Sequence changes in a designed minibinder against the ribosomal protein bS16

Target, small ribosomal subunit protein bS16 (Microgenomates group): MSVRIRLKRVGKKDRATYRIIAIDKREKRDGKALDTIGFYDPTLNPNKVQFDQKKLDRWVSHGAIISDSVRQIIKA
Starting minibinder, 91 residues: GLEEFKALLSDEEKKVYDAVKAVANGKMSKADFKKVVPIIVDFMKETKVKDPDEVSSKQIQSFLDRVQKNAPGVSRSTAKHALIVALADND

Folding the sequences together gives this model.
Amino acid sequence: MSVRIRLKRVGKKDRATYRIIAIDKREKRDGKALDTIGFYDPTLNPNKVQFDQKKLDRWVSHGAIISDSVRQIIKA
Amino acid sequence: GLEEFKALLSDEEKKVYDAVKAVANGKMSKADFKKVVPIIVDFMKETKVKDPDEVSSKQIQSFLDRVQKNAPGVSRSTAKHALIVALADND
């Protein structure tokens, strides 16, 4: 099983908000997440990023790969 | 205006417009928004990246350099989040 940390859209049509999720690489974008790590709201000023660092570290220590897009939004 | 600009876009490009508009609100001018949307669309066509899972940090940096050159009023942070949202919202 190859796990990716990536974004999943969860907001309404005119309000794009996202969960940061752990998911099997082979699952489609709207596929079932293994875990929810955080939340991203790009519509706010400044952008809102909240995530559980302990969960993220745990997944990464077990081989999960963070997508570069997620890396860019969690980099302060 | 923006309505006329949007009317010239394909359905796929309109998705980029809609996604970026939410990020752009209060963060870039209408003029800069009209510049940034085509740059994102061109990026997606040139790289063939349609999924945020497939974009690299190097590609993101190249995109940001292009925005800085063509729309210098747009901060790198705003441009970065606009690209990520456009890719993440693209189905």

The target is a small protein of the bacterial ribosome. The site addressed here combines strand residues R6, L7, R9, Y18 and Y40, a loop running from P42 to N47, and a helical stretch holding D68, S69, Q72 and I73. It is therefore rich in positive charge at one edge, polar along the loop, and partly greasy around I73. All structures were modelled, and whether a swap strengthened, weakened or preserved binding was likewise judged by computation, not by experiment.

In the starting design, binder K27 reached the loop, hydrogen bonding through its side chain to the backbone of target P42 and L44. Binder D51 and D53 paired with target R29 and R6. On helix 4, S57 hydrogen bonded to target D68 and Q72, and I60 lay against Q72. On helix 5, K80, H81, I84, A88 and D89 met Q72, the Y40/N47 area, I73, Y18 and R9 respectively. Each mutant below was built on the working design of the moment, which at first was this starting design.

Mutant 1 carried I60->F and N90->D. The pair was computed to be strongly unfavorable, and the working design stayed as it was. I60 had rested on target Q72, while N90, near the end of helix 5, made only marginal contact with target R29. The mutant's modelled placement was too uncertain to read new contacts. Phenylalanine may have been too bulky beside Q72, but the two swaps were not separated.

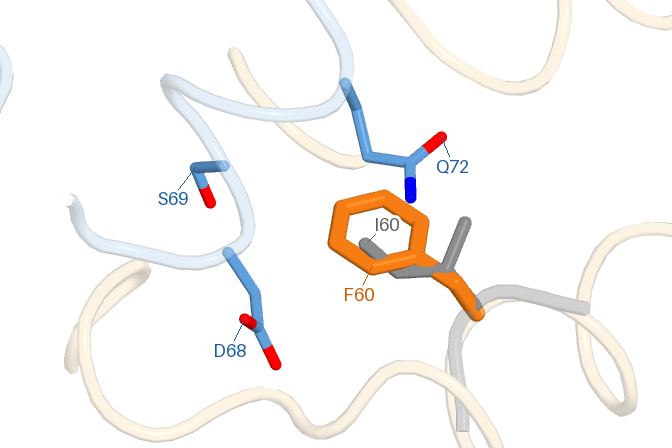
Close-up of I60->F, with the old side chain in gray, the new one in orange and target residues D68, S69 and Q72 in blue. Each close-up shows one of several predicted models, with close polar atoms joined by dashes; the text follows the consensus of the predictions, so the two can differ.

Mutant 2 combined K50->D with K80->Q. Predicted binding was greatly reduced, so neither swap was kept. K50 had no lasting contact with the target, whereas the side chain of K80 hydrogen bonded to the backbone of target Q72 and lay against that residue. No reliable docked arrangement emerged for the mutant. Both swaps removed a positive charge, but the contacts do not show which one mattered.

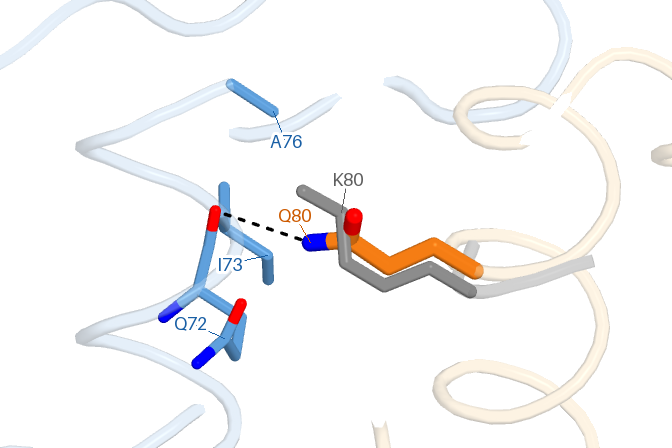
Close-up of K80->Q with target residues Q72, I73 and A76.

Mutant 3 paired H81->E with A88->I, both on helix 5. Predicted binding was essentially unchanged, and the working design was retained. E81 kept the hydrogen bonds of H81 to target Y40 and N47 but lost its packing on those two residues, staying against I73. I88 extended the contact of A88 with target Y18 to L7 and R29. Meanwhile V23 lost its contact with target P42, so gains and losses may have roughly cancelled.

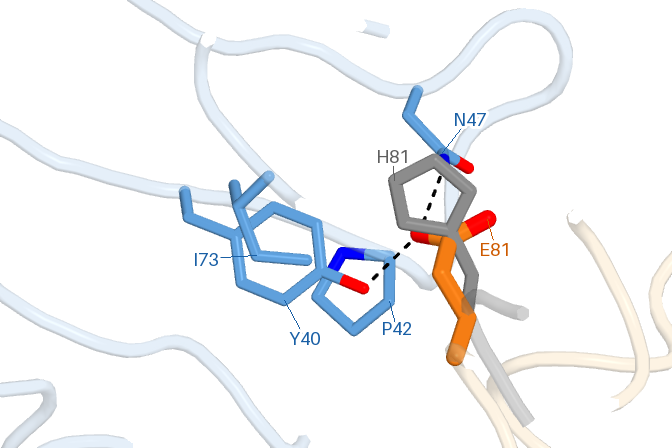
Close-up of H81->E with target residues Y40, P42, N47 and I73.

Mutant 4 carried V23->I and I84->V, and was expected to hurt binding; the working design stood. I23 still sat against target P42, as V23 had. V84 kept its contact with target I73 and touched Y40, but no longer reached S69. The salt bridge from D51 to target R29 and a hydrogen bond from S57 to target D68 also disappeared. The smaller side chain at 84 may have filled its site less well, though the pair leaves this unproven.

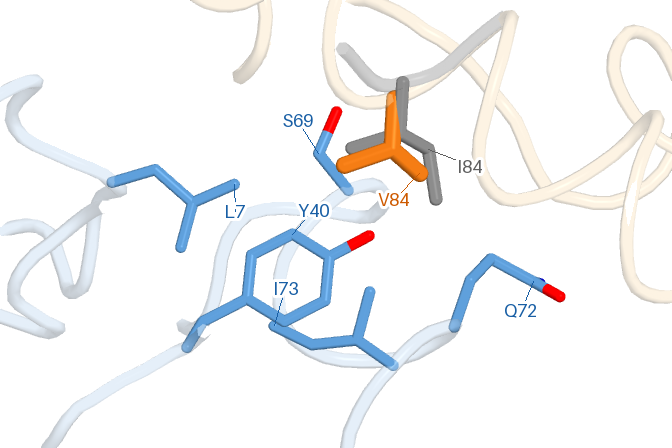
Close-up of I84->V with target residues L7, Y40, S69, Q72 and I73.

Mutant 5 had a single swap, L87->G. It was computed to be severely unfavorable and was set aside. L87, on helix 5, had no steady contact with the target, and the mutant yielded no dependable placement, so the interface itself does not explain the loss. Glycine is flexible and has no side chain, so the likeliest reason is a weakened helix or binder core.

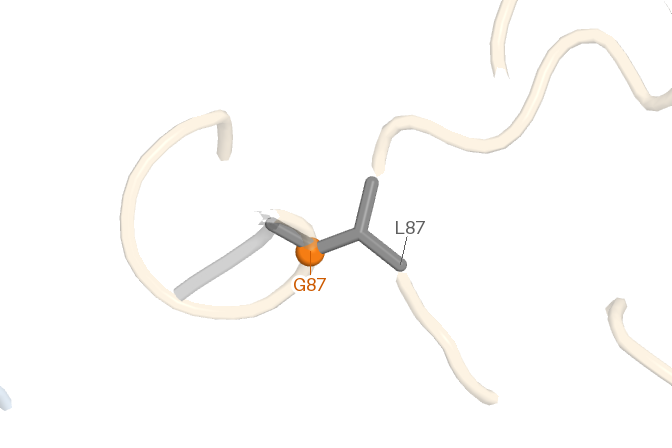
Close-up of L87->G, where no target residue is close enough to be drawn.

Mutant 6 tested I60->S alone. A large loss in predicted binding followed, and I60 remained. The isoleucine had covered target Q72 from helix 4; with serine, the model gave no trustworthy arrangement. Serine is smaller and polar, so it probably could not replace the greasy bulk of isoleucine.

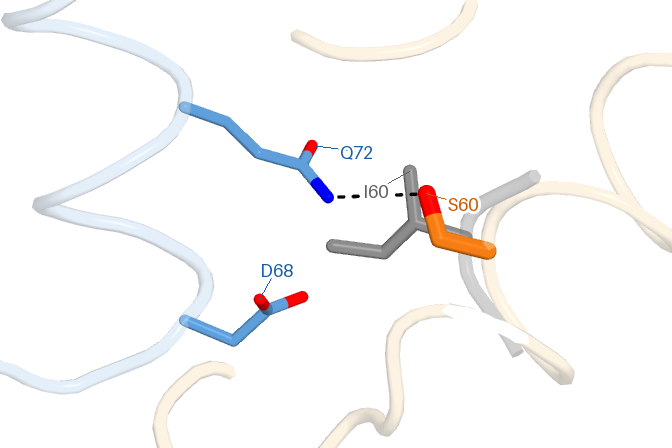
Close-up of I60->S with target residues D68 and Q72.

Mutant 7 joined V23->E to K50->Q. The combination was expected to hurt badly, and it was not carried forward. V23, on helix 2, had lain against target P42, while K50 had no stable target contact. The mutant's position on the target could not be modelled with confidence. A charged glutamate is a poor match for a proline surface, which may have contributed, but K50->Q cannot be excluded as a cause.

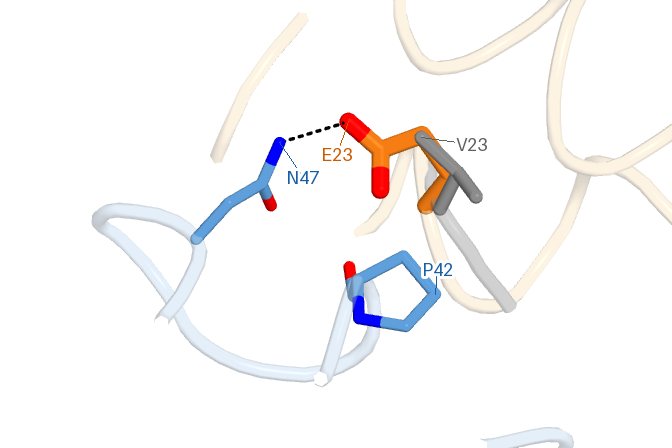
Close-up of V23->E with target residues P42 and N47.

Mutant 8 made one swap, D89->N, near the end of helix 5. It was computed to be favorable, and N89 entered the working design. D89 had formed a salt bridge with target R9. N89 gave up that charge pairing but hydrogen bonded to both R9 and Y18 and lay against R9. The added polar contact with Y18 may have outweighed the lost charge attraction.

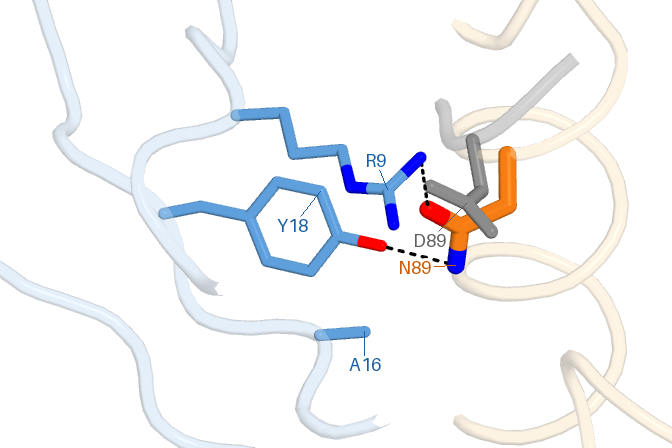
Close-up of D89->N with target residues R9, A16 and Y18.

Mutant 9 placed K27->E on the design carrying N89. Predicted binding fell sharply, and K27 was kept. The lysine side chain had hydrogen bonded to the backbone of target P42 and L44 and to N47, while lying against N45. E27 retained only a hydrogen bond to N45. Reversing the charge probably cost the binder its hold on the loop.

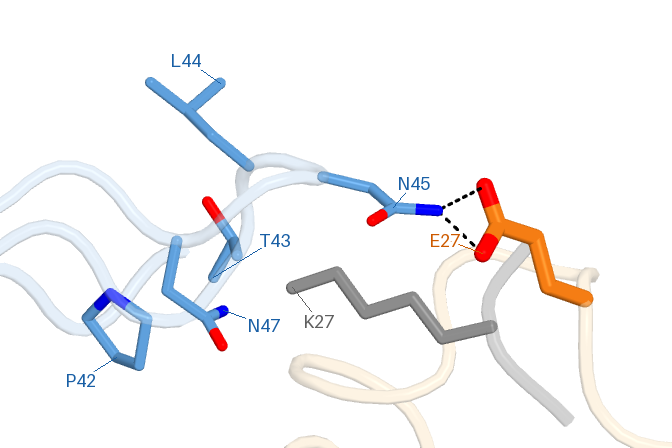
Close-up of K27->E with target residues P42, T43, L44, N45 and N47.

Mutant 10 tested N90->E alone and was computed to be unfavorable, so N90 stayed. N90 had no steady contact in the working design. E90 formed a hydrogen bond to target R29 through its backbone, not its new side chain. In return, N89 lost its packing on target R9 and its hydrogen bond to Y18, and D91 lost a salt bridge with R29. These neighboring losses plausibly outweighed the one gain.

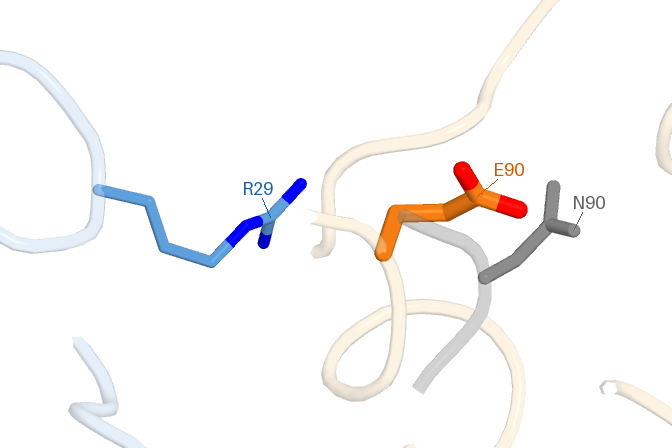
Close-up of N90->E with target residue R29.

Mutant 11 combined A22->L with H81->D. Predicted binding was improved, and both swaps joined the working design beside N89. A22, on helix 2, had touched target T43; L22 lay against D14 instead. D81 kept the hydrogen bonds to target Y40 and N47 and exchanged packing on I73 for packing on P42. V85 also gained contact with target A16, although N89 lost its packing on R9 and its bond to Y18. The shorter, acidic D81 appears to suit this polar pocket, but the share owed to each swap is unknown.

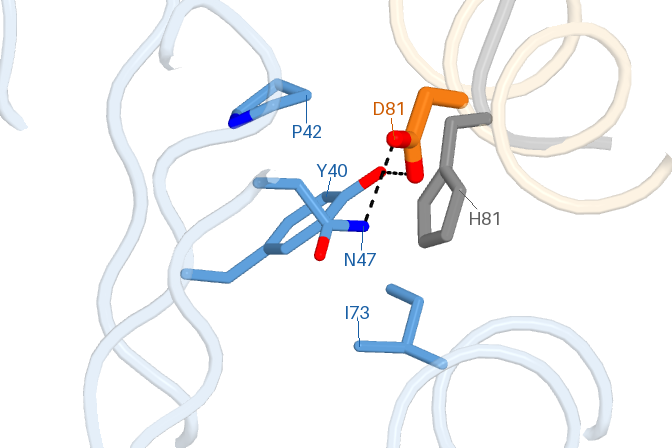
Close-up of H81->D with target residues Y40, P42, N47 and I73.

Mutant 12 added L22->M and P52->Y. The pair was expected to hurt, and L22 and P52 were retained. M22 touched target D14, R15 and A16, more than L22 had. Y52 kept the backbone hydrogen bond to target S69, and its side chain added packing on L7 and a hydrogen bond to that residue's backbone. Apart from a lost hydrogen bond between Q61 and target Q72, the contacts mostly grew, so they do not explain the result.

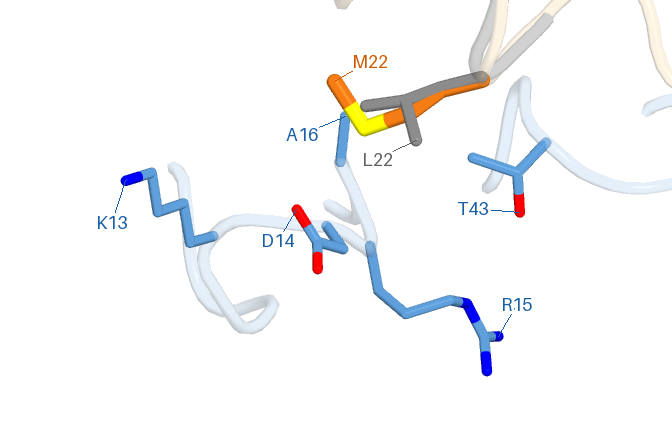
Close-up of L22->M with target residues K13, D14, R15, A16 and T43.

Mutant 13 carried K80->L and N90->Q, and was computed to be favorable. Both swaps were adopted, joining L22, D81 and N89. K80 had hydrogen bonded to the backbone of target Q72; L80 gave that up and lay against both Q72 and I73. Position 90 had no steady target contact before or after. R76 gained a hydrogen bond to target Q72, and N25 gained two to the loop, at T43 and N45. A greasy leucine fits beside I73, which may account for part of the gain.

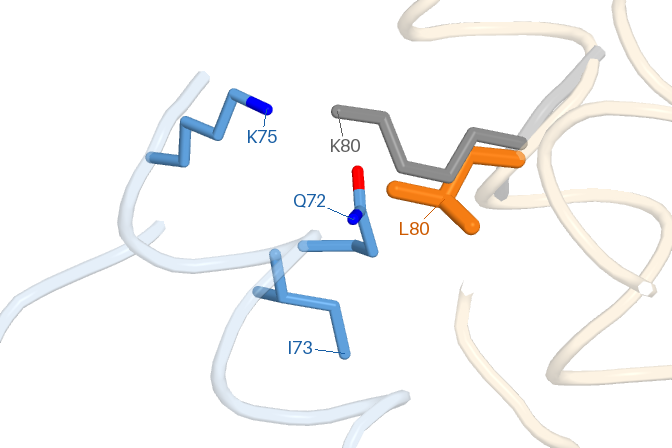
Close-up of K80->L with target residues Q72, I73 and K75.

Mutant 14 introduced R76->K and A88->V. Predicted binding was reduced, and the working design was unchanged. R76 had hydrogen bonded to target Q72 despite lying near the like-charged K75; K76 made no steady contact. V88 still touched target Y18 and added R9, while I84 lost its contact with S69. The lost bond to Q72 may have mattered, but the two swaps were not tested apart.

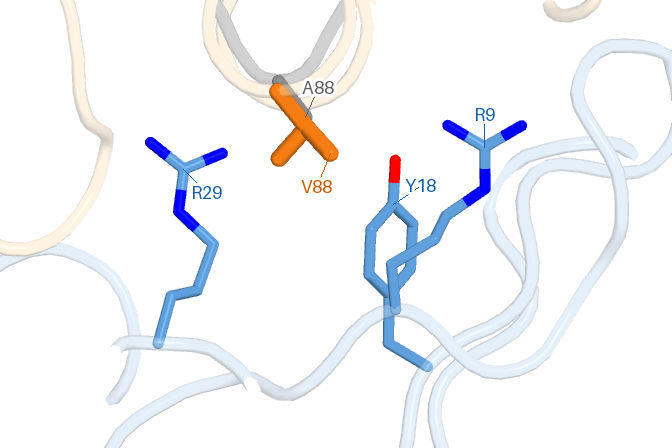
Close-up of A88->V with target residues R9, Y18 and R29.

Mutant 15 returned to the loop with K27->A alone. The swap was computed to be highly unfavorable, and K27 stayed. A27 made only slight contact with target N45, and the lysine's hydrogen bonds to the backbone of P42 and L44 were gone. N25 also lost its bonds to T43 and N45. Alanine is probably too short, and lacks the polar, charged end needed here.

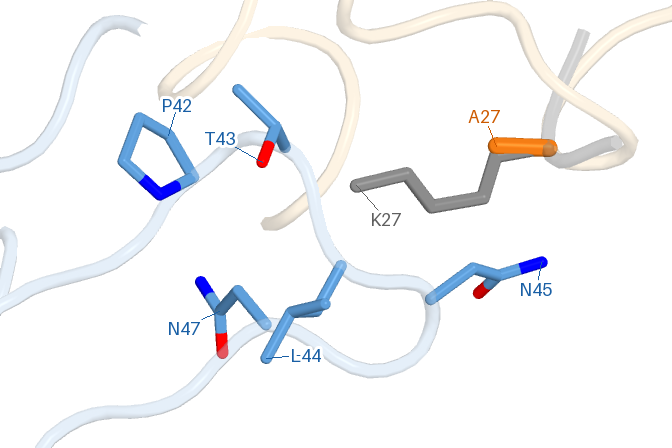
Close-up of K27->A with target residues P42, T43, L44, N45 and N47.

Mutant 16 had S57->H as its only swap. A large drop in predicted binding resulted, so S57 was kept. This serine, on helix 4, had hydrogen bonded to target D68 through its backbone and to D68 and Q72 through its side chain. No dependable arrangement was found with histidine, whose larger ring may not fit so close to the target.

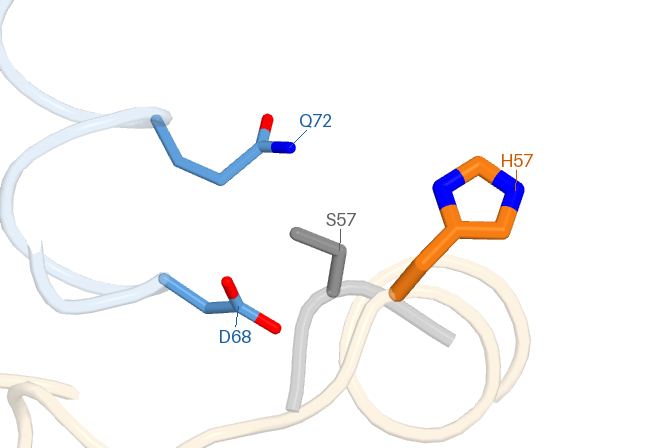
Close-up of S57->H, with the variant laid onto the earlier design's pose and target residues D68 and Q72 shown.

Mutant 17 paired K27->I with I60->L. It was expected to hurt severely, and neither swap was taken up. K27 had held the loop backbone and I60 had covered target Q72, but the mutant gave no placement firm enough to compare. Isoleucine cannot make the hydrogen bonds of lysine, a probable part of the loss; the effect of I60->L cannot be separated.

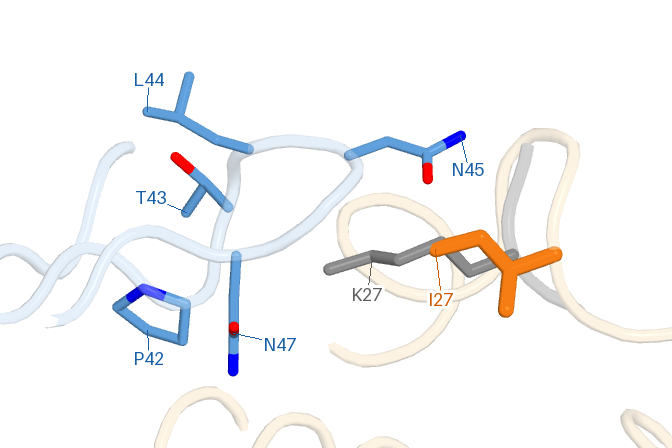
Close-up of K27->I with target residues P42, T43, L44, N45 and N47.

Mutant 18 joined K27->F to D81->N. Predicted binding was again much lower, and the working design was left alone. F27 still lay against target N45 but lost the hydrogen bonds to the backbone of P42 and L44. N81 kept its bond to target Y40 and gained one to the backbone of P42, but lost the one to N47. N25 and S77 also lost bonds to the loop. An aromatic ring cannot replace the charged end of lysine, which probably contributed.

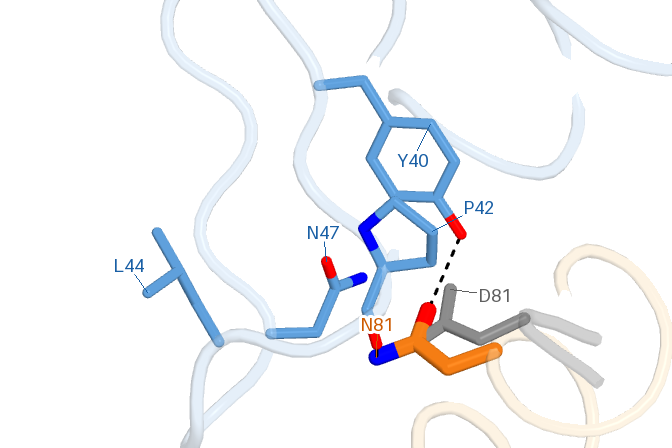
Close-up of D81->N with target residues Y40, P42, L44 and N47.

The best design overall was therefore mutant 13, which differs from the start by A22->L, K80->L, H81->D, D89->N and N90->Q. Its predicted binding is far better than that of the starting design, and its modelled interface is confident.

Final minibinder: GLEEFKALLSDEEKKVYDAVKLVANGKMSKADFKKVVPIIVDFMKETKVKDPDEVSSKQIQSFLDRVQKNAPGVSRSTALDALIVALANQD

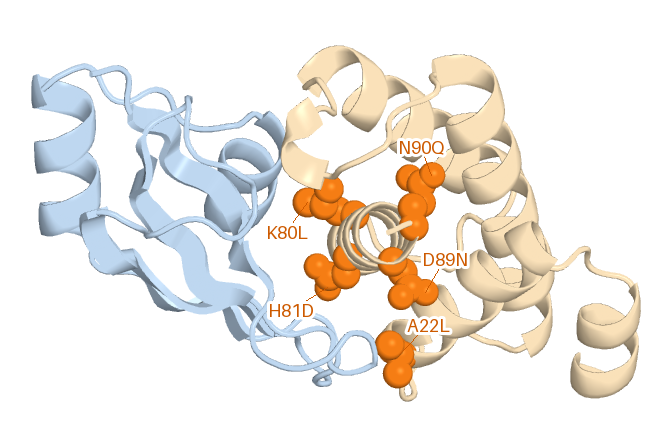
The whole final complex, with the target in pale blue, the binder in pale orange and the side chains that differ from the start as orange spheres.

Taken together, the predictions favor a binder that grips the target's P42 to N47 loop with a lysine at position 27. Glutamate and alanine each failed there alone, and isoleucine and phenylalanine failed in pairs, so neither packing nor an opposite charge seems to substitute. Next to target D68 and Q72, they favor a small polar serine at 57 and isoleucine at 60; serine at 60 failed alone, while phenylalanine and leucine failed only in company.

On helix 5, the predictions favor aspartate at 81 facing target Y40 and N47, and leucine at 80 against Q72 and I73, although each was adopted with a partner swap. Asparagine at 89, near target R9 and Y18, has firmer support because it was tested alone. Glutamate at 90 is best avoided, and glutamine there is acceptable at least alongside L80. Alanine at 88 remains a reasonable choice against Y18, since larger side chains brought no predicted gain in the pairs tried. The acidic D51 and D53 face target R29 and R6 in the final model, a sensible charge match that was never tested by substitution. Finally, L87 should be left in place: a residue can matter to predicted binding without touching the target.